A surface made largely of β-strands poses a chemical puzzle. Backbone groups and polar side chains are already content in water, so a binder must replace the hydrogen bonds it displaces while finding nonpolar surface to bury. Here the surface belongs to a DUF3224 domain-containing protein from a Verrucomicrobiota bacterium.

Target: MALAVTTTGAAPEPCYGTVQLTSQSNFQVRQAGRQTFVQFDFTGLHDICLADRSVVTGIVAGHLVQRISANGDFSLTFDEVLSYNGGTLGYRGEGILTGGNWQSHVMTVGDGTGPLAGIHGQGTFVFTGPASLTDVIYYVYTP

Starting minibinder, 63 residues: DDDLSVQVVNPAESGGKYVEVRVYRPLDEDGSDAELIKKERIPAVNNLFDISDLLEVIRKAAQ

In silico complex, binder last:
């Protein structure tokens, strides 16, 4: 699938980053029929690229919902807020594992504040461990 | 075939090195009474654990 982004100014640049969870809490876990539902709150560290090309690490807090089928296929969604230097930026993501095929999408939500104002982006992510992932997010920076 | 209720416990004595998973089978319609059918520790790092380990505990309990 090609990106449907038309760039008449600066092109979006990829930001390669990591997410490392630092806590998980408030688990809600239930099995019903052939599905397992998992929800939890999390905190962690998330790399973000600023307009000046610097890569900084923000603190995130969020919530994840996952539905897991008996055969190991699953879907998940999450919402999180990144904090950095007094500013915030929201993200929403989703992922689907079907028959060993992983598909994901993550995007910024709303407007950032403070040093994160004007930052928007979207991309994909892959898990690198039970509490970690890498992402590539194409950011656009507006004045 | 039956719904299961699962509790994840972070005991202070674990030092973040494991969590305890408790799997219950409801005994009444509103879930106010339940039978503990499996209790198992799964390894953790700083209380963070692999969801796949949780799923395995649930799968074994459902057998």
């Amino acid at each position: 699938m090609a990106l449907a982004v038309t760039t008449t100014g600066a092109a979006p640049e990829p930001c390669y980053g990591t997410v490392q969870l630092t806590s998980q809490s408030n688990f809600q876990v239930r099995q019903a029929g052939r599905q397992t539902f998992v929800q939890f709150d999390f905190t962690g560290l998330h790399d973000i690229c600023l307009a000046d090309r610097s890569v900084v690490t923000g603190i995130v807090a969020g919530h994840l919902v996952q539905r897991i089928s008996a055969n190991g296929d699953f879907s998940l969604t999450f919402d999180e807020v990144l904090s950095y230097n007094g500013g915030t930026l929201g993200y929403r993501g989703e992922g689907i594992l079907t028959g060993g095929n992983w598909q994901s999408h993550v995007m910024t939500v709303g407007d950032g504040t403070g040093p994160l104002a004007g930052i928007h982006g979207q991309g994909t992510f892959v898990f690198t461990g039970p509490a970690s992932l890498t992402d590539v997010i194409y950011y656009v920076y507006t004045p | 075939d039956d719904d299961l209720s699962v509790q994840v416990v972070n005991p202070a004595e674990s030092g973040g090195k494991y969590v305890e998973v408790r799997v219950y089978r409801p005994l009444d319609e509103d879930g106010s009474d339940a039978e503990l059918i499996k209790k198992e520790r799964i390894p953790a790092v700083n209380n963070l654990f692999d969801i796949s380990d949780l799923l395995e505990v649930i799968r074994k309990a459902a057998q």

All structures and binding changes below are computational predictions, not observations. The starting binder has no reliable placement on the target. Each round alters the best design so far, and substitutions carry forward only when the variant improves on it.

## Round 1

Problem: Imagine the binder with V8Y in its first strand and L55R in its helix, where neither original residue has defined contacts. How would predicted affinity compare?

Solution: It is lower. The variant also lacks a reliable placement, so neither the added ring nor the charge can be singled out.

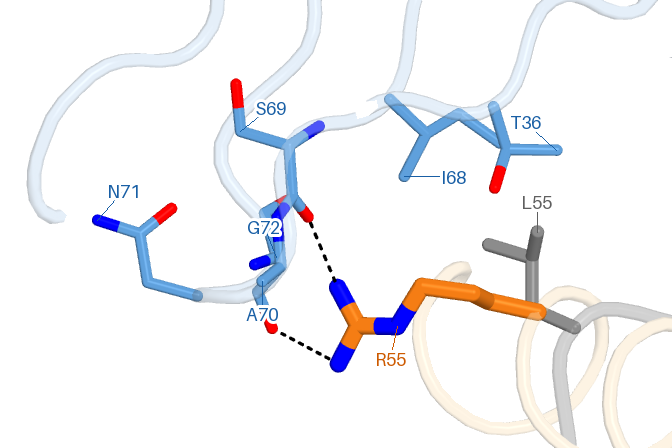
L55R near target T36, I68 and N71, with the old side chain gray, the new orange and target residues blue. Dashes in these pictures mark polar contacts in a single prediction; a bond that most other predictions lack is treated as absent in the text.

## Round 2

Problem: D3V removes a negative charge from the first strand, at a position with no known partner. Is it an upgrade or a downgrade?

Solution: A predicted downgrade. The binder's position stays uncertain, leaving no contacts to explain why.

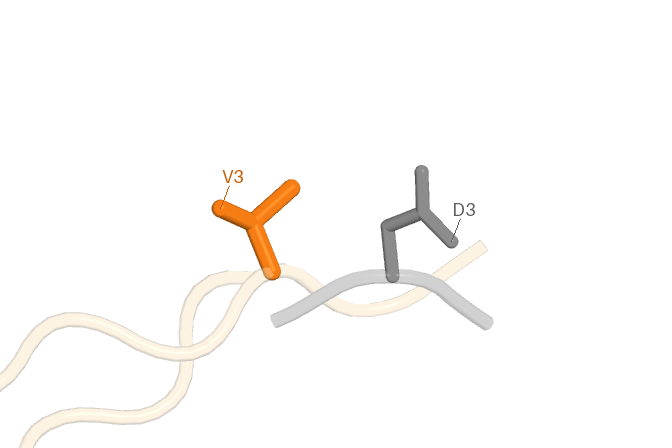
D3V, with the old binder overlaid on the new pose and no target residue close enough to draw.

## Round 3

Problem: N47Q and D50Q put glutamines in the loop before the helix, whose contacts are undefined. Does the variant gain or lose affinity?

Solution: It loses predicted affinity. No dependable pose emerges, and the cause is unclear.

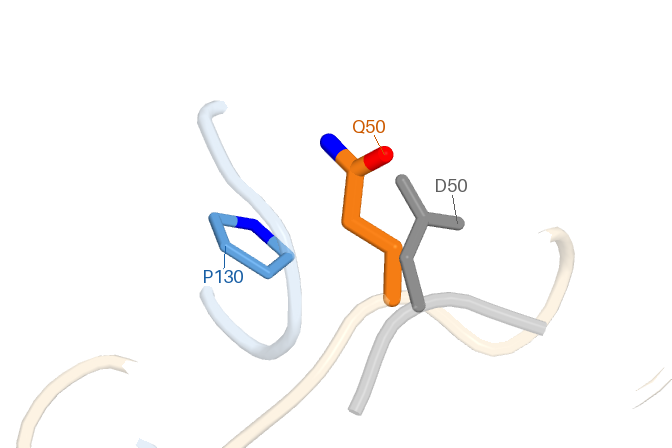
D50Q beside target P130.

## Round 4

Problem: L48V shortens a hydrophobic residue in that loop, again without established contacts. Does it compromise recognition?

Solution: No, predicted recognition is about the same. V48 now rests against target L21, T22, S23 and Q24, but without a gain the substitution is dropped.

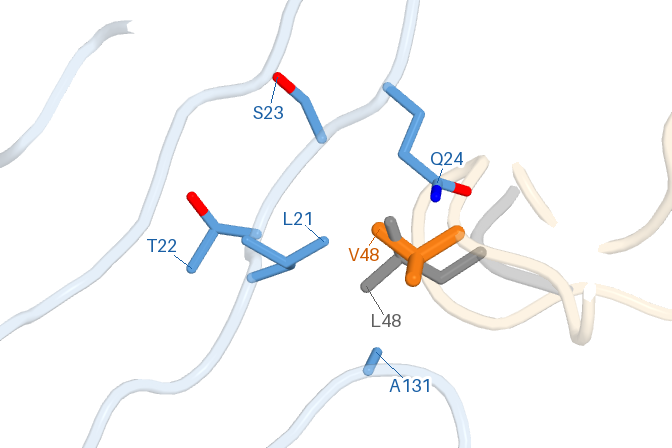
L48V among target L21, T22, S23, Q24 and A131.

## Round 5

Problem: Suppose L4S makes the first strand more polar while I51W enlarges a helix residue. Neither position has a settled partner. How would affinity compare?

Solution: Predicted affinity falls. Lost hydrophobic surface or added bulk could be responsible, but the pose is too uncertain to tell.

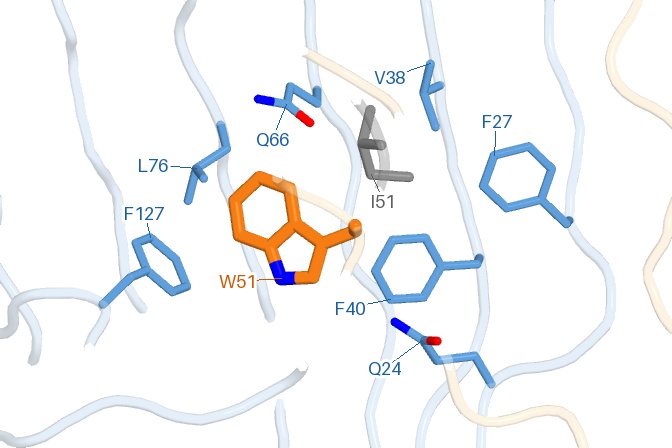
I51W near target F27, V38 and F40.

## Round 6

Problem: S5L in the strand, D50I in the loop and I51Y in the helix all replace residues without defined contacts. Upgrade or downgrade?

Solution: A predicted downgrade. Despite the extra nonpolar surface, the binder still finds no convincing position.

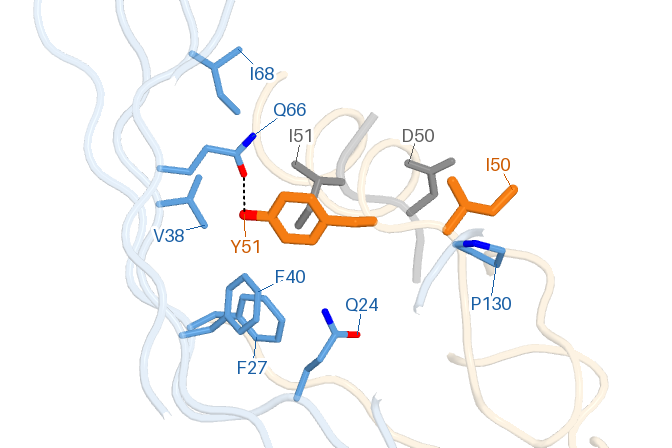
I51Y and D50I near target F27, F40 and P130.

## Round 7

Problem: L48N in the loop and I58H in the helix make hydrophobic residues polar. Their partners are unknown. Is affinity gained or lost?

Solution: It is lost in the prediction, and placement remains unresolved. Polar groups cost more to bury, which may contribute.

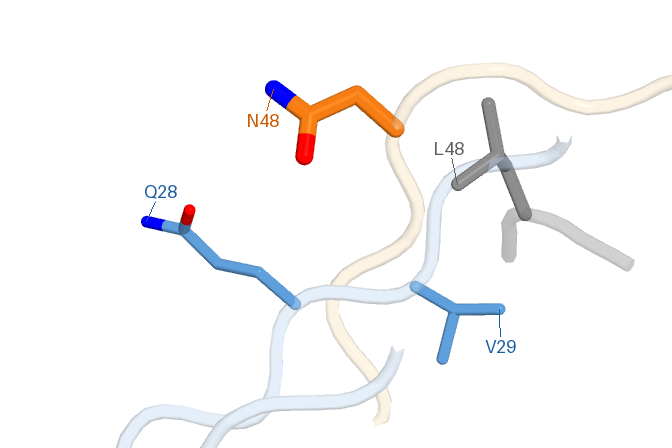
L48N near target Q28 and V29, with the old binder overlaid on the new pose.

## Round 8

Problem: S5W adds a large ring to the first strand, and P26I replaces a proline in the second. Neither original has assigned contacts. Is recognition compromised?

Solution: No, predicted recognition improves, and both are kept. The binder now has a defined pose, although W5 only grazes target V29 and I26 only brushes target R30. Such light contact suggests an indirect effect, perhaps because both newcomers suit β-strands.

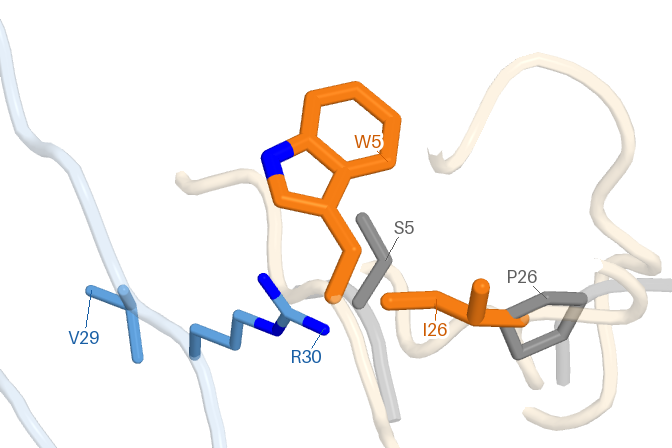
S5W and P26I beside target V29 and R30.

## Round 9

Problem: In the first strand, D3 forms a salt bridge with target R30 and touches target A32. L4 lies against target Q31, sharing a backbone hydrogen bond, and V8 meets target F27. How would affinity compare with D3V, L4Y and V8I?

Solution: Predicted affinity is higher, and all three carry forward. The pose shifts: V3 contacts target Q28 and R30, Y4 touches target V29 and Q31 and bonds to the V29 backbone, and I8 stays on target F27. Binder D1 takes over the salt bridge and the A32 contact, while binder V6 and L54 leave target V29.

The strand seems to have slid into a better pairing. D3V alone lowered predicted binding earlier, so context probably matters, and no single substitution earns the credit.

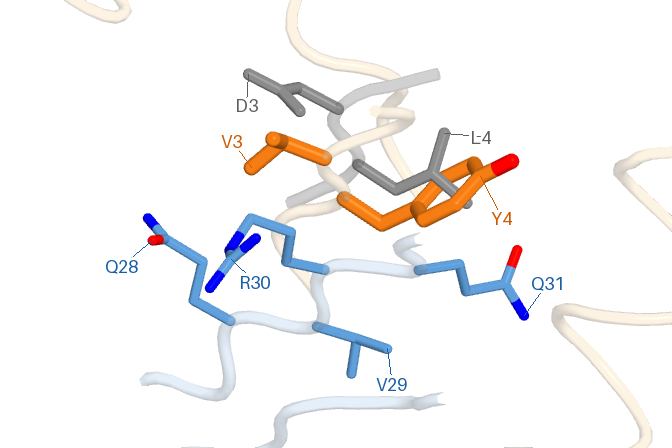
L4Y and D3V along target Q28, V29, R30 and Q31, with the old binder overlaid on the new pose.

## Round 10

Problem: Binder D1 pairs with target R30 and touches target A32, W5 hydrogen-bonds to target N26, and I8 leans on target F27. Is combining D1H, W5L and I8Y an upgrade or a downgrade?

Solution: A large predicted downgrade, with no reliable pose left. Losing the negative charge, losing tryptophan's hydrogen-bond donor or crowding target F27 could each contribute.

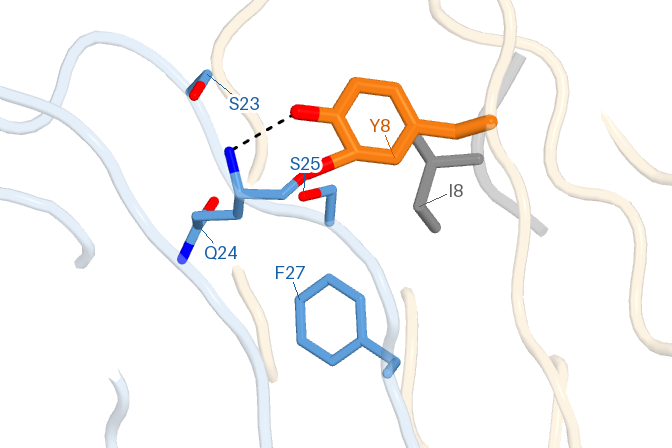
I8Y near target S23, Q24, S25 and F27.

## Round 11

Problem: E56K reverses the charge of a helix residue that makes no lasting target contact. Does the binder gain or lose affinity?

Solution: It loses predicted affinity. K56 makes no lasting contact either, so the interface offers no explanation.

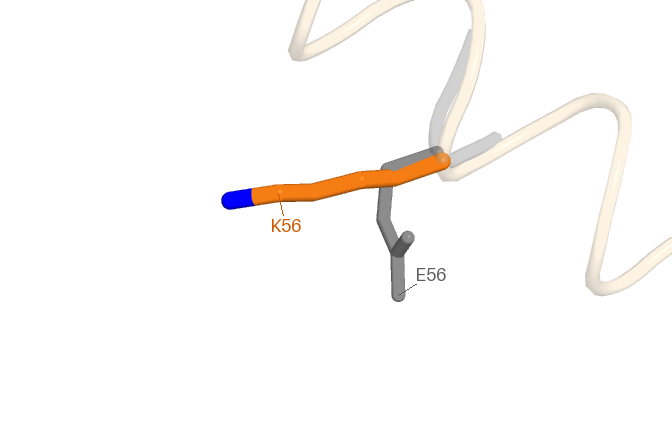
E56K, with no target residue close enough to draw.

## Round 12

Problem: V21A trims a second-strand residue that does not consistently touch the target. Does it compromise recognition?

Solution: No, modelled recognition improves, and A21 is kept. It makes no steady contact itself, but binder F49 gains packing against target Q24. The smaller side chain may let the binder settle differently.

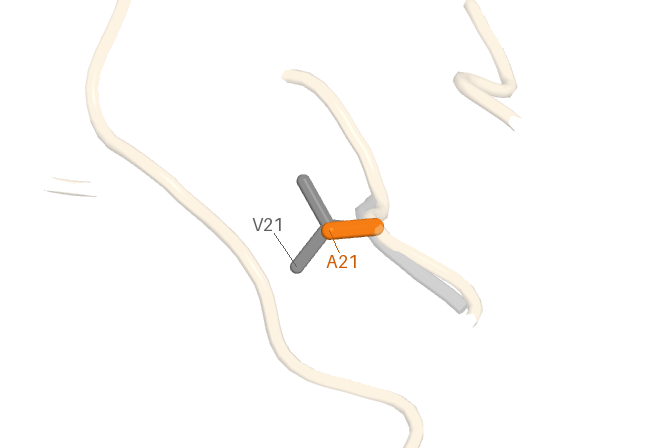
V21A, with no target residue close enough to draw.

## Round 13

Problem: Imagine E56K again, now alongside A21. E56 still has no persistent target partner. How would affinity compare?

Solution: Predicted affinity is roughly unchanged, so E56 stays. K56 again finds no partner, and contacts do not explain the difference from round 11.

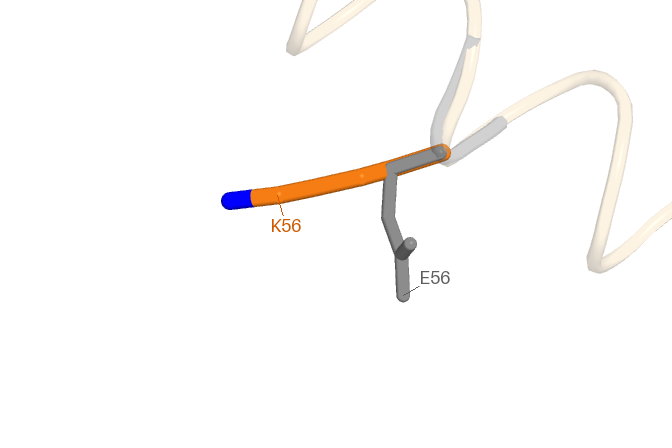
E56K, with no target residue near enough to show.

## Round 14

Problem: Binder L48 now nestles against target L21, T22, S23, Q24 and A131. Is L48V an upgrade or a downgrade here?

Solution: A predicted upgrade, and it carries forward. V48 touches the same residues, so its compact, branched shape may simply fit better. The same substitution was neutral in round 4, suggesting that its benefit depends on the rest of the binder.

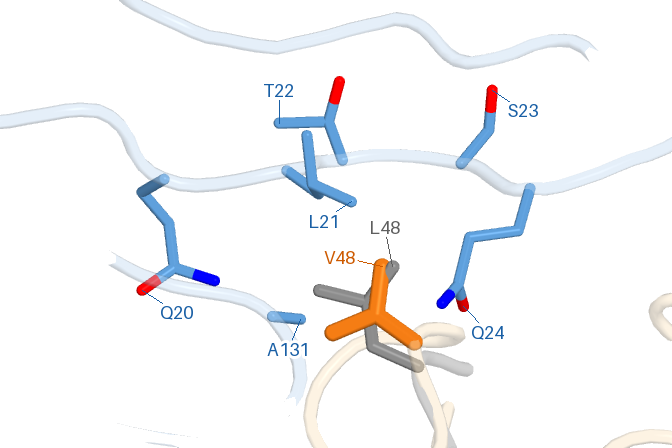
L48V among target Q20, L21, T22, S23, Q24 and A131.

## Round 15

Problem: Helix residue L55 sits against target V29 and V38. Does L55F gain or lose affinity?

Solution: Predicted affinity drops sharply, and the binder's placement becomes unreliable. Phenylalanine is also hydrophobic, so shape is the likely trouble: its rigid ring may not fit where leucine does.

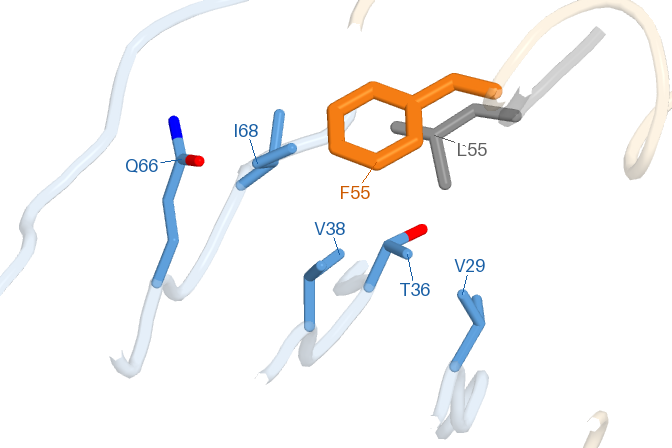
L55F near target V29, T36, V38 and I68.

## Round 16

Problem: Binder D1 touches target R30 and A32 and forms a salt bridge with the arginine. Does D1A compromise recognition?

Solution: Yes, predicted recognition suffers. A1 touches both residues but cannot form the salt bridge, suggesting that the charge matters.

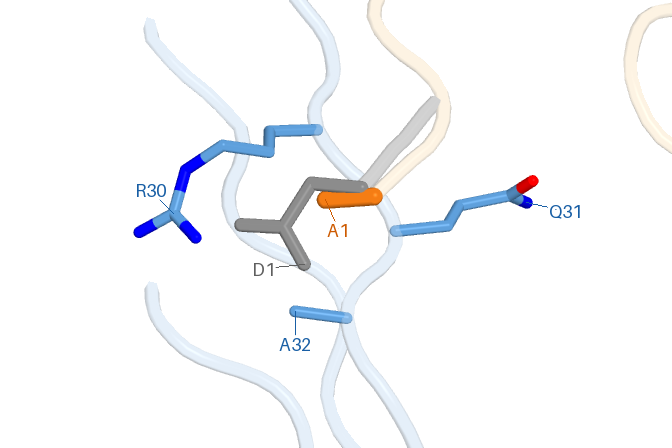
D1A beside target R30, Q31 and A32.

## Round 17

Problem: Loop residue F49 lies against target Q24 and F27, with a backbone hydrogen bond to Q24. Helix residue I58 touches target V29. How would affinity compare with F49M and I58Q?

Solution: Predicted affinity is far lower, and the pose is different. M49 contacts target V29 and Q31, bonding to the V29 backbone, while Q58 hydrogen-bonds to target Q24. Losing the original hydrophobic anchors may unseat the binder, though their roles cannot be separated here.

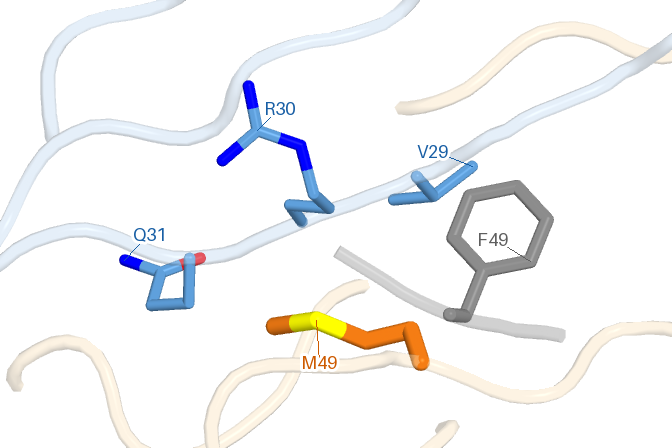
F49M near target V29, R30 and Q31, with the old binder overlaid on the new pose.

## Round 18

Problem: F49I replaces the ring that rests on target Q24 and F27 with a branched side chain. Upgrade or downgrade?

Solution: A predicted downgrade. I49 keeps the backbone hydrogen bond and the target F27 contact but no longer packs against target Q24. Binder I51 picks up target V38 and binder L55 picks up target T36, apparently too little to replace the ring's broad face.

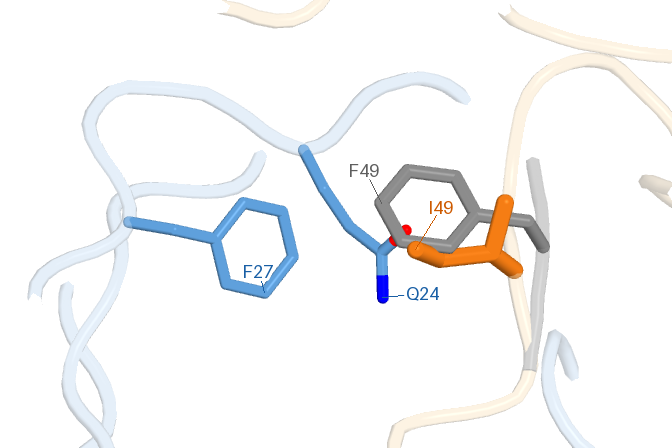
F49I beside target Q24 and F27.

## Round 19

Problem: Loop residue D50 touches target P130. Does D50Y gain or lose affinity?

Solution: It loses predicted affinity. Y50 still meets P130, but binder V48 loses contact with target S23, so the ring may nudge the loop out of place.

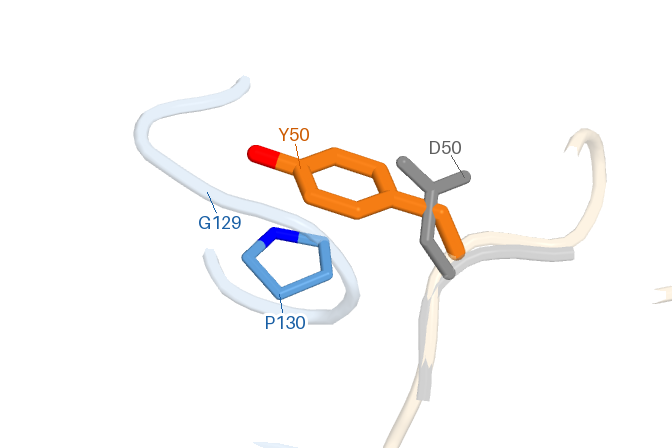
D50Y beside target G129 and P130.

## What this target wants

The best design comes from round 14 and carries D3V, L4Y, S5W, V8I, V21A, P26I and L48V. Its interface is confidently modelled, and its predicted binding is far better than at the start.

Final sequence: DDVYWVQIVNPAESGGKYVEARVYRILDEDGSDAELIKKERIPAVNNVFDISDLLEVIRKAAQ

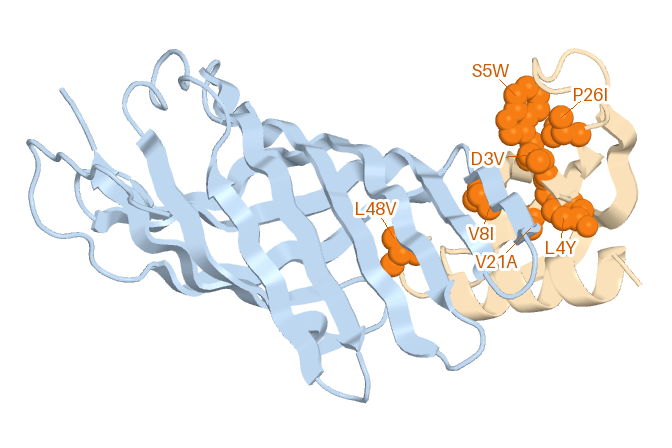
The final complex, with the target pale blue, the binder pale orange and side chains that differ from the start as orange spheres.

The predictions favor a binder strand paired with the target's, with D2, Y4 and V6 making backbone hydrogen bonds to target Q31, V29 and F27, respectively. They also favor an acidic residue at binder position 1, facing target R30.

The preferred design covers the target's nonpolar patch with aliphatic side chains. Binder V6, I8, I51 and L54 gather around target F27, I51 also reaches target F40, L55 meets target V29 and V38, and I58 meets target V29. In the loop, the predictions favor compact valine at 48 against target L21 through Q24, phenylalanine at 49 across target Q24 and F27, and aspartate over tyrosine at 50.

They argue against removing the charge at binder position 1, giving up the ring at 49, or adding one at 50 or 55. Substitutions tried only in combination remain harder to judge.